# Fitting a minibinder to a GST C-terminal domain

A tyrosine stood out on one helix of the target, a GST C-terminal domain-containing protein from Cyanophyceae. Set among mostly nonpolar neighbors, it offered a binder both an aromatic face and a hydroxyl group.

Target sequence: MRNTHGCEPSNWQIIDSYLYAPAILTIVIQRFIVPSQGGKTDEDKVKNAVAPAKTAVEAIEALAVASPYLLGSQVTLADFFLIPIFIYLLQAPEFEEIVAQTPKLRAWWDKANQLASVKKVCA

Starting binder sequence: SVAAWVRALLWPHSRFRAIYRRVRASGEGADVGNFADLSPETQREVRETFDDHLGVYRALRRAIRQ

Predicted starting complex, target first:
Amino acid sequence: MRNTHGCEPSNWQIIDSYLYAPAILTIVIQRFIVPSQGGKTDEDKVKNAVAPAKTAVEAIEALAVASPYLLGSQVTLADFFLIPIFIYLLQAPEFEEIVAQTPKLRAWWDKANQLASVKKVCA
Amino acid sequence: SVAAWVRALLWPHSRFRAIYRRVRASGEGADVGNFADLSPETQREVRETFDDHLGVYRALRRAIRQ
């Protein structure tokens, strides 16, 4: 009955259901967008978002292969979903704590950020 | 405005969600969504959505530099 209750989510499900909101809608919004619009970062919201973001990336790490793509030797939708989130989130100081326990994702990102389209955006 | 930025960030994410749900429902690309196994039309949608995400990132980088 585990499959009926969704006990083992895919990397997409983790990204969509658990990572996006704390990483993007809280940390990135509060750290960069709110100040760019004249507002003040809500430090409590950011602080409270780190643990759920960290938990989500550690769940992704558990499923990751990083050889060289997120789930193996072939690029999947998970790579396309996760790359932009890392691009946004790495600008925030909270990024280092969030990925502190995810060495496969760090290895994956070292390769992923070398793609021509990612280099062009990050330059 | 913050609301405009939230919409800009959510738009490509919601497109990816729709693509993923369609791919999962059809069995195309199996559970992992291998890009090479997707139809040419789905591959184009994935690339366009990814490029839209990168476009939002470029706009964010410009806003940060201000």

The 66-residue minibinder met this tyrosine, Y88, with both of its helices, while their connecting loop ran alongside target residues Q74 to L77. All structures and outcomes here were computed predictions, and none was measured at the bench.

## The helix ends and the central patch

The first variant changed I to T at position 64, near the end of the binder's second helix. Predicted binding was about the same, and the starting design remained the current lead. Threonine rested against target F32 as isoleucine had, suggesting that this edge could accept a smaller, more polar side chain.

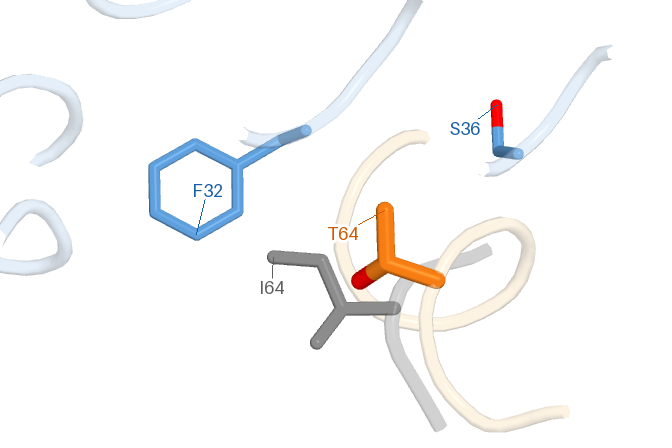
I to T at position 64, with the old side chain in gray, the new one in orange, and target F32 and S36 in blue. The close-ups each come from a single predicted structure, whose polar contacts are dashed; the discussion ignores those that don't recur across predictions.

At the start of the first helix, V to L at position 2 also made no real difference to predicted binding and was set aside. Valine had touched target V34 and Q37, whereas leucine lay against I33, apparently an even trade.

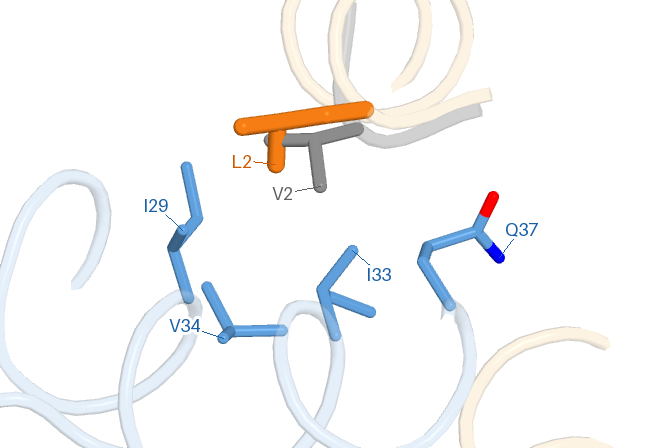
V to L at position 2, beside target I29, I33, V34 and Q37.

H to F at position 53, in the second helix, was predicted to stabilize the complex, and this variant became the current lead. Histidine had contacted target P84 and Y88, with a side-chain hydrogen bond to the latter. Phenylalanine gave up that bond, kept the packing and the backbone hydrogen bond to Y88, and also reached target Y20, F81 and I85. Filling this hydrophobic patch was probably worth more than the lost polar interaction.

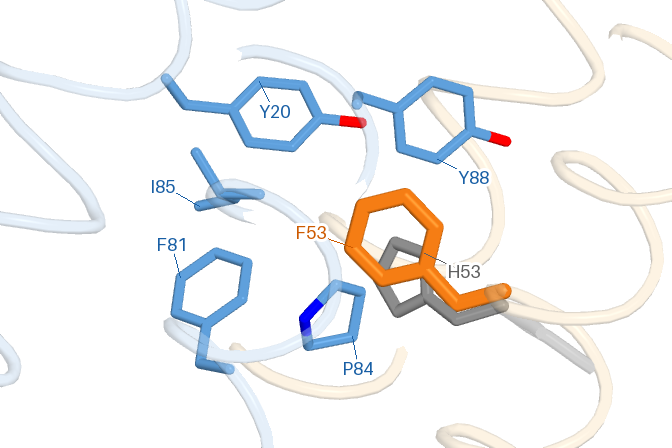
H to F at position 53, among target Y20, F81, P84, I85 and Y88.

## Around the target's aspartate and tyrosines

The next variant combined V to L at position 2, R to H at position 17 and I to F at position 64. Predicted binding was weaker, so none was kept. In the binder's first helix, R17 had formed a salt bridge with target D16; histidine, shorter and usually uncharged, made a hydrogen bond there and touched target W12. Binder L2 only grazed the surface, while F64 contacted target S36 as well as F32. The lost charge pair was a plausible cause, though it was not tested alone.

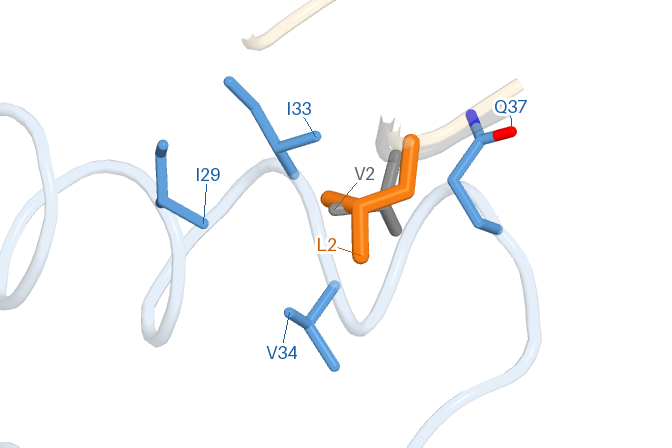
V to L at position 2 in the combined variant, with target I29, I33, V34 and Q37.

With H to Q at position 13, in the first helix, predicted binding was stronger, and the edit joined F53 in the current lead. Like histidine, glutamine hydrogen-bonded to target D16 and lay against target Y20 and F81, but it added a bond to the backbone of D16. Its flexible amide seemed to suit this polar spot better than a rigid ring.

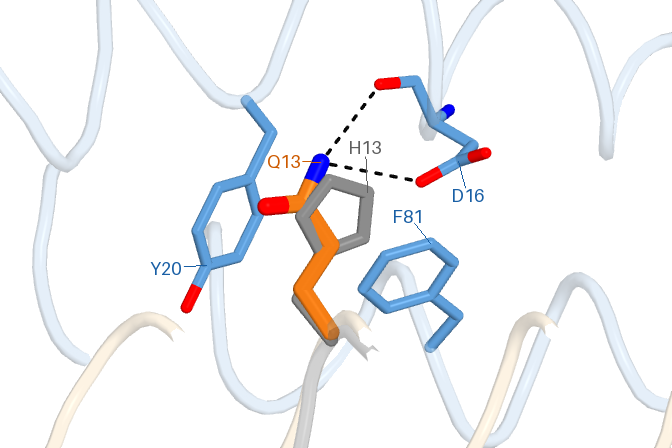
H to Q at position 13, near target D16, Y20 and F81.

D to E at position 51, in the second helix, left predicted stability essentially unchanged and was not adopted. Neither acid made a lasting contact with the target, so the extra length had little to act on.

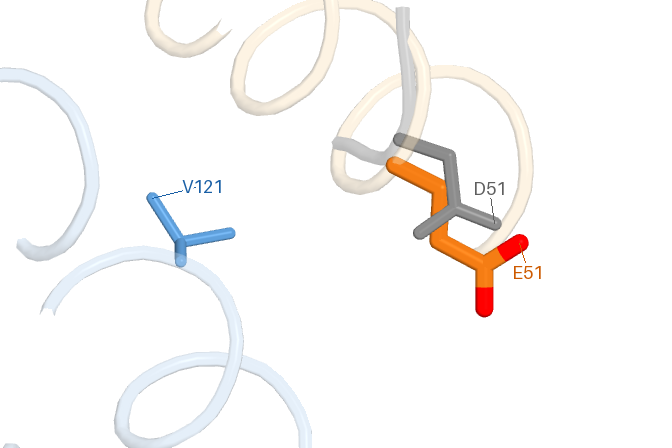
D to E at position 51, shown with target V121.

L to H at position 9, in the first helix, was predicted to destabilize the complex greatly, and the current lead kept leucine. That leucine had nestled among target I24, I29 and Y88. Histidine retained the backbone hydrogen bond to target Y20 and gained a bond to Y88, but lost I29, and binder W5 lost target Q37. The new bond probably could not repay the cost of placing a polar ring among aliphatic side chains.

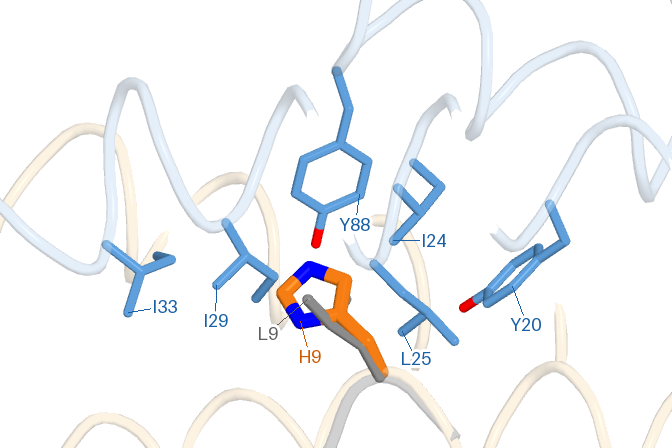
L to H at position 9, surrounded by target Y20, I24, L25, I29, I33 and Y88.

## The connecting loop and its neighbors

In the binder's loop, V to L at position 32 had no appreciable effect on predicted binding and was dropped. Both side chains touched target L71, and the larger one found no new partner.

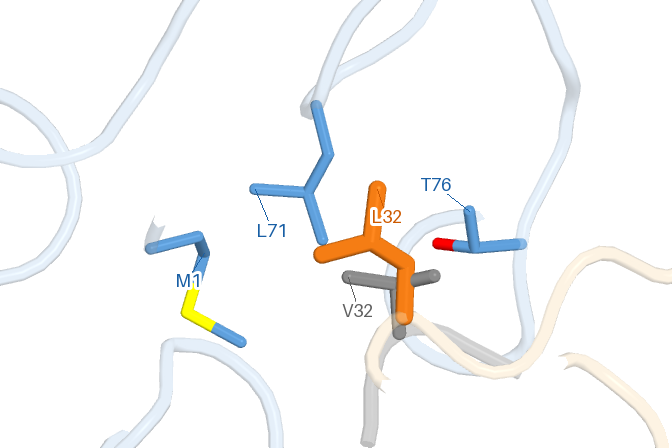
V to L at position 32, with target M1, L71 and T76.

G to E at position 33, N to I at position 34 and I to L at position 64 were together predicted to stabilize the complex, and all entered the current lead. In the loop, E33 preserved the backbone-to-backbone hydrogen bond with target L77 and added packing against it, as glycine had not. Binder L38 also gained contact with L77. Binder I34 stayed against target Q74, and L64 extended from target F32 to S36. Closer packing around L77 may have helped, but no edit could be credited individually.

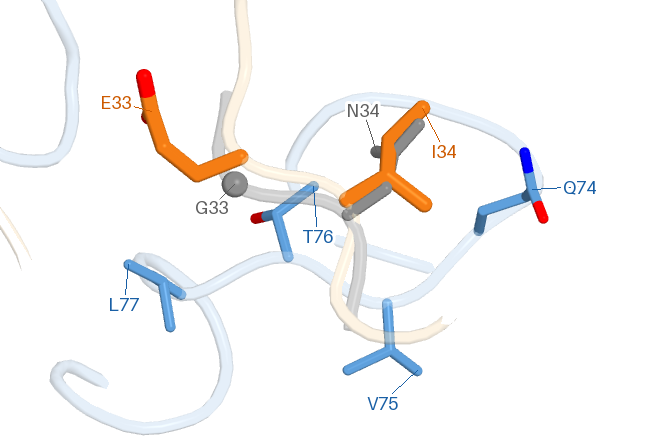
G to E at position 33 and N to I at position 34, along target Q74, V75, T76 and L77.

After F to Y at position 16, in the first helix, predicted binding was much as before, so phenylalanine stayed. Both rings lay against target F80 and F81. Tyrosine added a hydrogen bond to the F80 backbone, perhaps only offsetting the cost of taking its hydroxyl out of water.

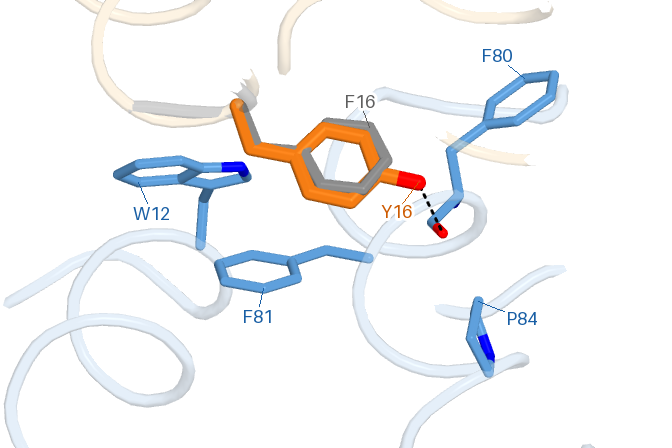
F to Y at position 16, beside target W12, F80, F81 and P84.

## The face of the second helix

A variant carrying A to V at position 25, Y to A at position 57 and L to F at position 60 was predicted to destabilize the complex and was discarded. Binder Y57 had spanned target I87, Y88, Q91 and V121 and hydrogen-bonded to Q91; alanine kept only the packing and backbone bond with Y88. Binder F60 added target V28 and Q91 to leucine's contacts with F32, I33 and Y88, while position 25, in the first helix, had little contact either way. Losing the tyrosine ring was the likeliest cost, although the edits were not separated.

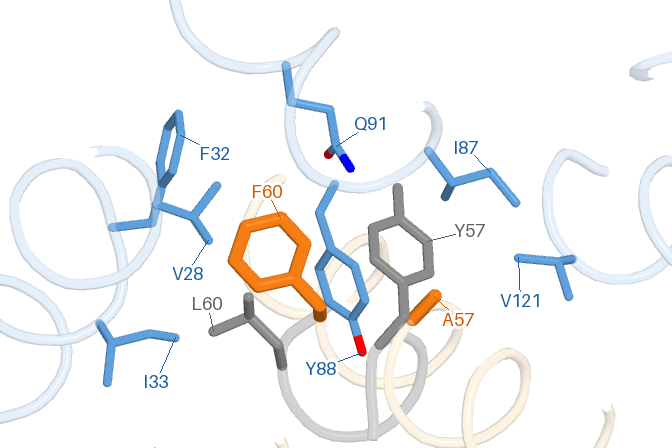
L to F at position 60 and Y to A at position 57, with target V28, F32, I33, I87, Y88, Q91 and V121.

L to M at position 64 left predicted binding about level, and leucine remained. Methionine held target F32 but not S36, which suggested that the S36 contact mattered little.

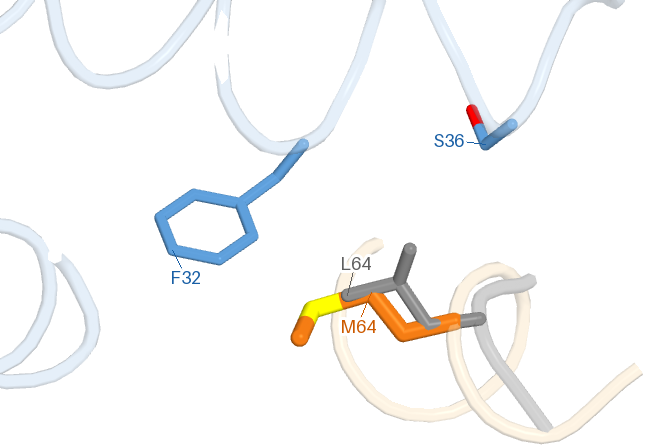
L to M at position 64, next to target F32 and S36.

With D to E at position 31, E to D at position 33 and F to W at position 53, predicted binding was far weaker, and the current lead stood. Beforehand, binder D31 had no lasting contact, E33 held target L77, and F53 fitted among target Y20, P84, I85 and Y88. The variant could not be placed reliably on the target, so no new contacts could explain the result. Tryptophan may have been too bulky for the central patch, but the loop edits could not be ruled out.

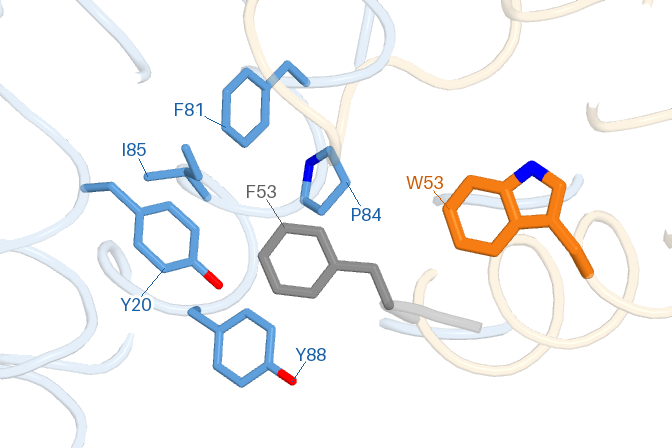
F to W at position 53, with the variant laid onto the earlier design's pose, among target Y20, F81, P84, I85 and Y88.

I to F at position 34, Y to E at position 57 and L to A at position 64 were jointly predicted to destabilize the complex severely and were rejected. Of the tyrosine's partners, binder E57 kept only target Y88. Binder A64 no longer held target F32 or S36, although F34 added T76 to its contact with Q74. The whole binder shifted, and its N-terminal end lost target V34 and Q37. A carboxylate was probably a poor substitute for the aromatic ring, but again position 57 was not edited alone.

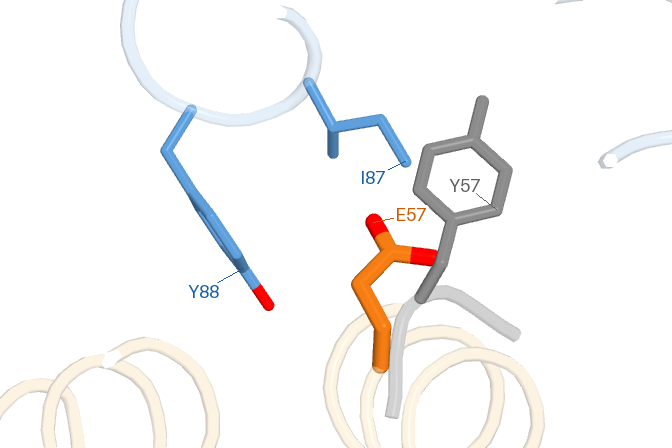
Y to E at position 57, with the old binder laid onto the new pose, near target I87 and Y88.

## The flanks of the site

The first helix then received R to Y at position 17, V to E at position 23 and S to T at position 26. Predicted binding was weaker, and the edits were not carried forward. Binder Y17 still touched target W12 but could not make arginine's salt bridge to D16. Binder E23 lost valine's contact with target L77, and position 26 had no steady partner before or after. Either loss could have accounted for the outcome.

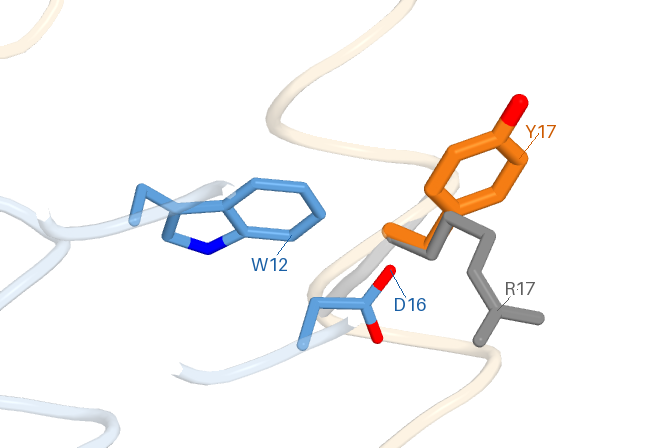
R to Y at position 17, beside target W12 and D16.

S to T at position 1, E to A at position 33 and L to I at position 38 were predicted to destabilize the complex, leaving the current lead in place. At the binder's N terminus, T1 kept the backbone hydrogen bond to target Q37, and in the loop A33 kept both its bond and its packing with target L77. However, binder I38 only brushed L77, V23 lost it, and binder Y20 lost target Q13. Looser packing around L77 offered a likely explanation, without singling out one edit.

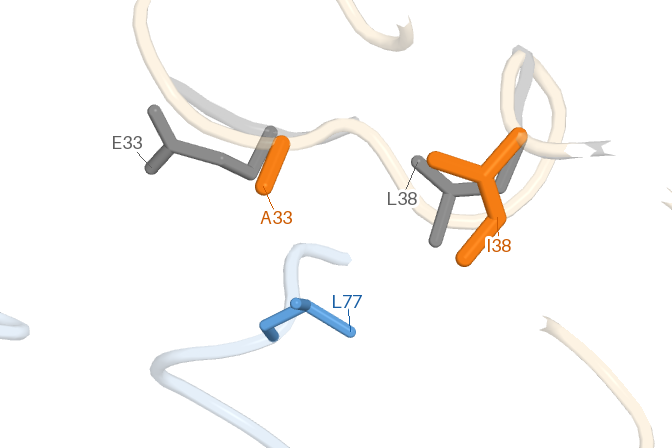
E to A at position 33 and L to I at position 38, around target L77.

Predicted binding was much weaker with L to Q at position 54, in the second helix, so leucine was retained. It had bridged target P84 and V121, and glutamine exchanged that packing for a hydrogen bond to the backbone of target S117. Farther away, binder W5, Y20 and V32 also lost contacts. As at position 9, a polar bond appeared to be poor compensation for a hydrophobic fit.

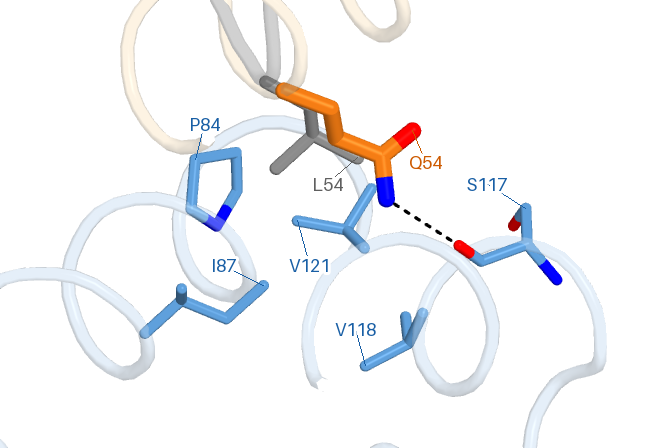
L to Q at position 54, with target P84, I87, S117, V118 and V121.

## The whole interface

The best design overall carried H to Q at position 13, G to E at position 33, N to I at position 34, H to F at position 53 and I to L at position 64. Its predicted binding was far stronger than that of the starting design, and its interface was modelled with confidence.

Final sequence: SVAAWVRALLWPQSRFRAIYRRVRASGEGADVEIFADLSPETQREVRETFDDFLGVYRALRRALRQ

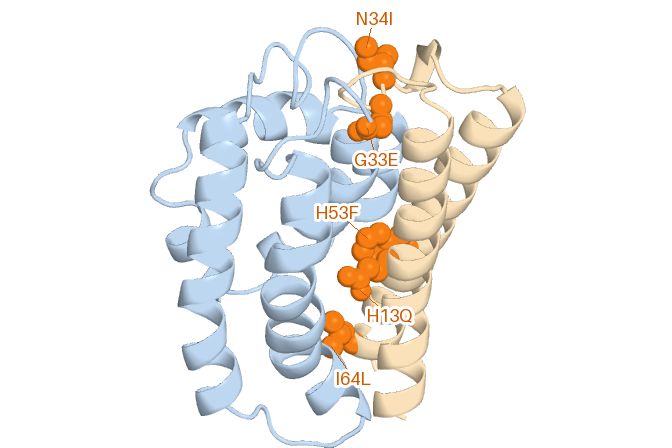
The final complex, with the target in pale blue, the binder in pale orange and the side chains that differed from the start as orange spheres.

The predictions favored a hydrophobic center around target Y88, with phenylalanine at binder position 53 and leucines at 9 and 54. Combined edits also pointed to tyrosine at 57. Facing target D16, the predictions favored glutamine at 13 and, less directly, arginine at 17. In the best design, the loop backbone paired with target V75 and L77, while binder V23, E33 and L38 packed around L77. Positions 2, 16, 32, 51 and 64 tolerated modest substitutions.

The predictions argued most clearly against polar replacements at 9 and 54, even when they added hydrogen bonds. With less certainty, they argued against tryptophan at 53, a small or acidic residue at 57, loss of the positive charge at 17, and looser packing around target L77.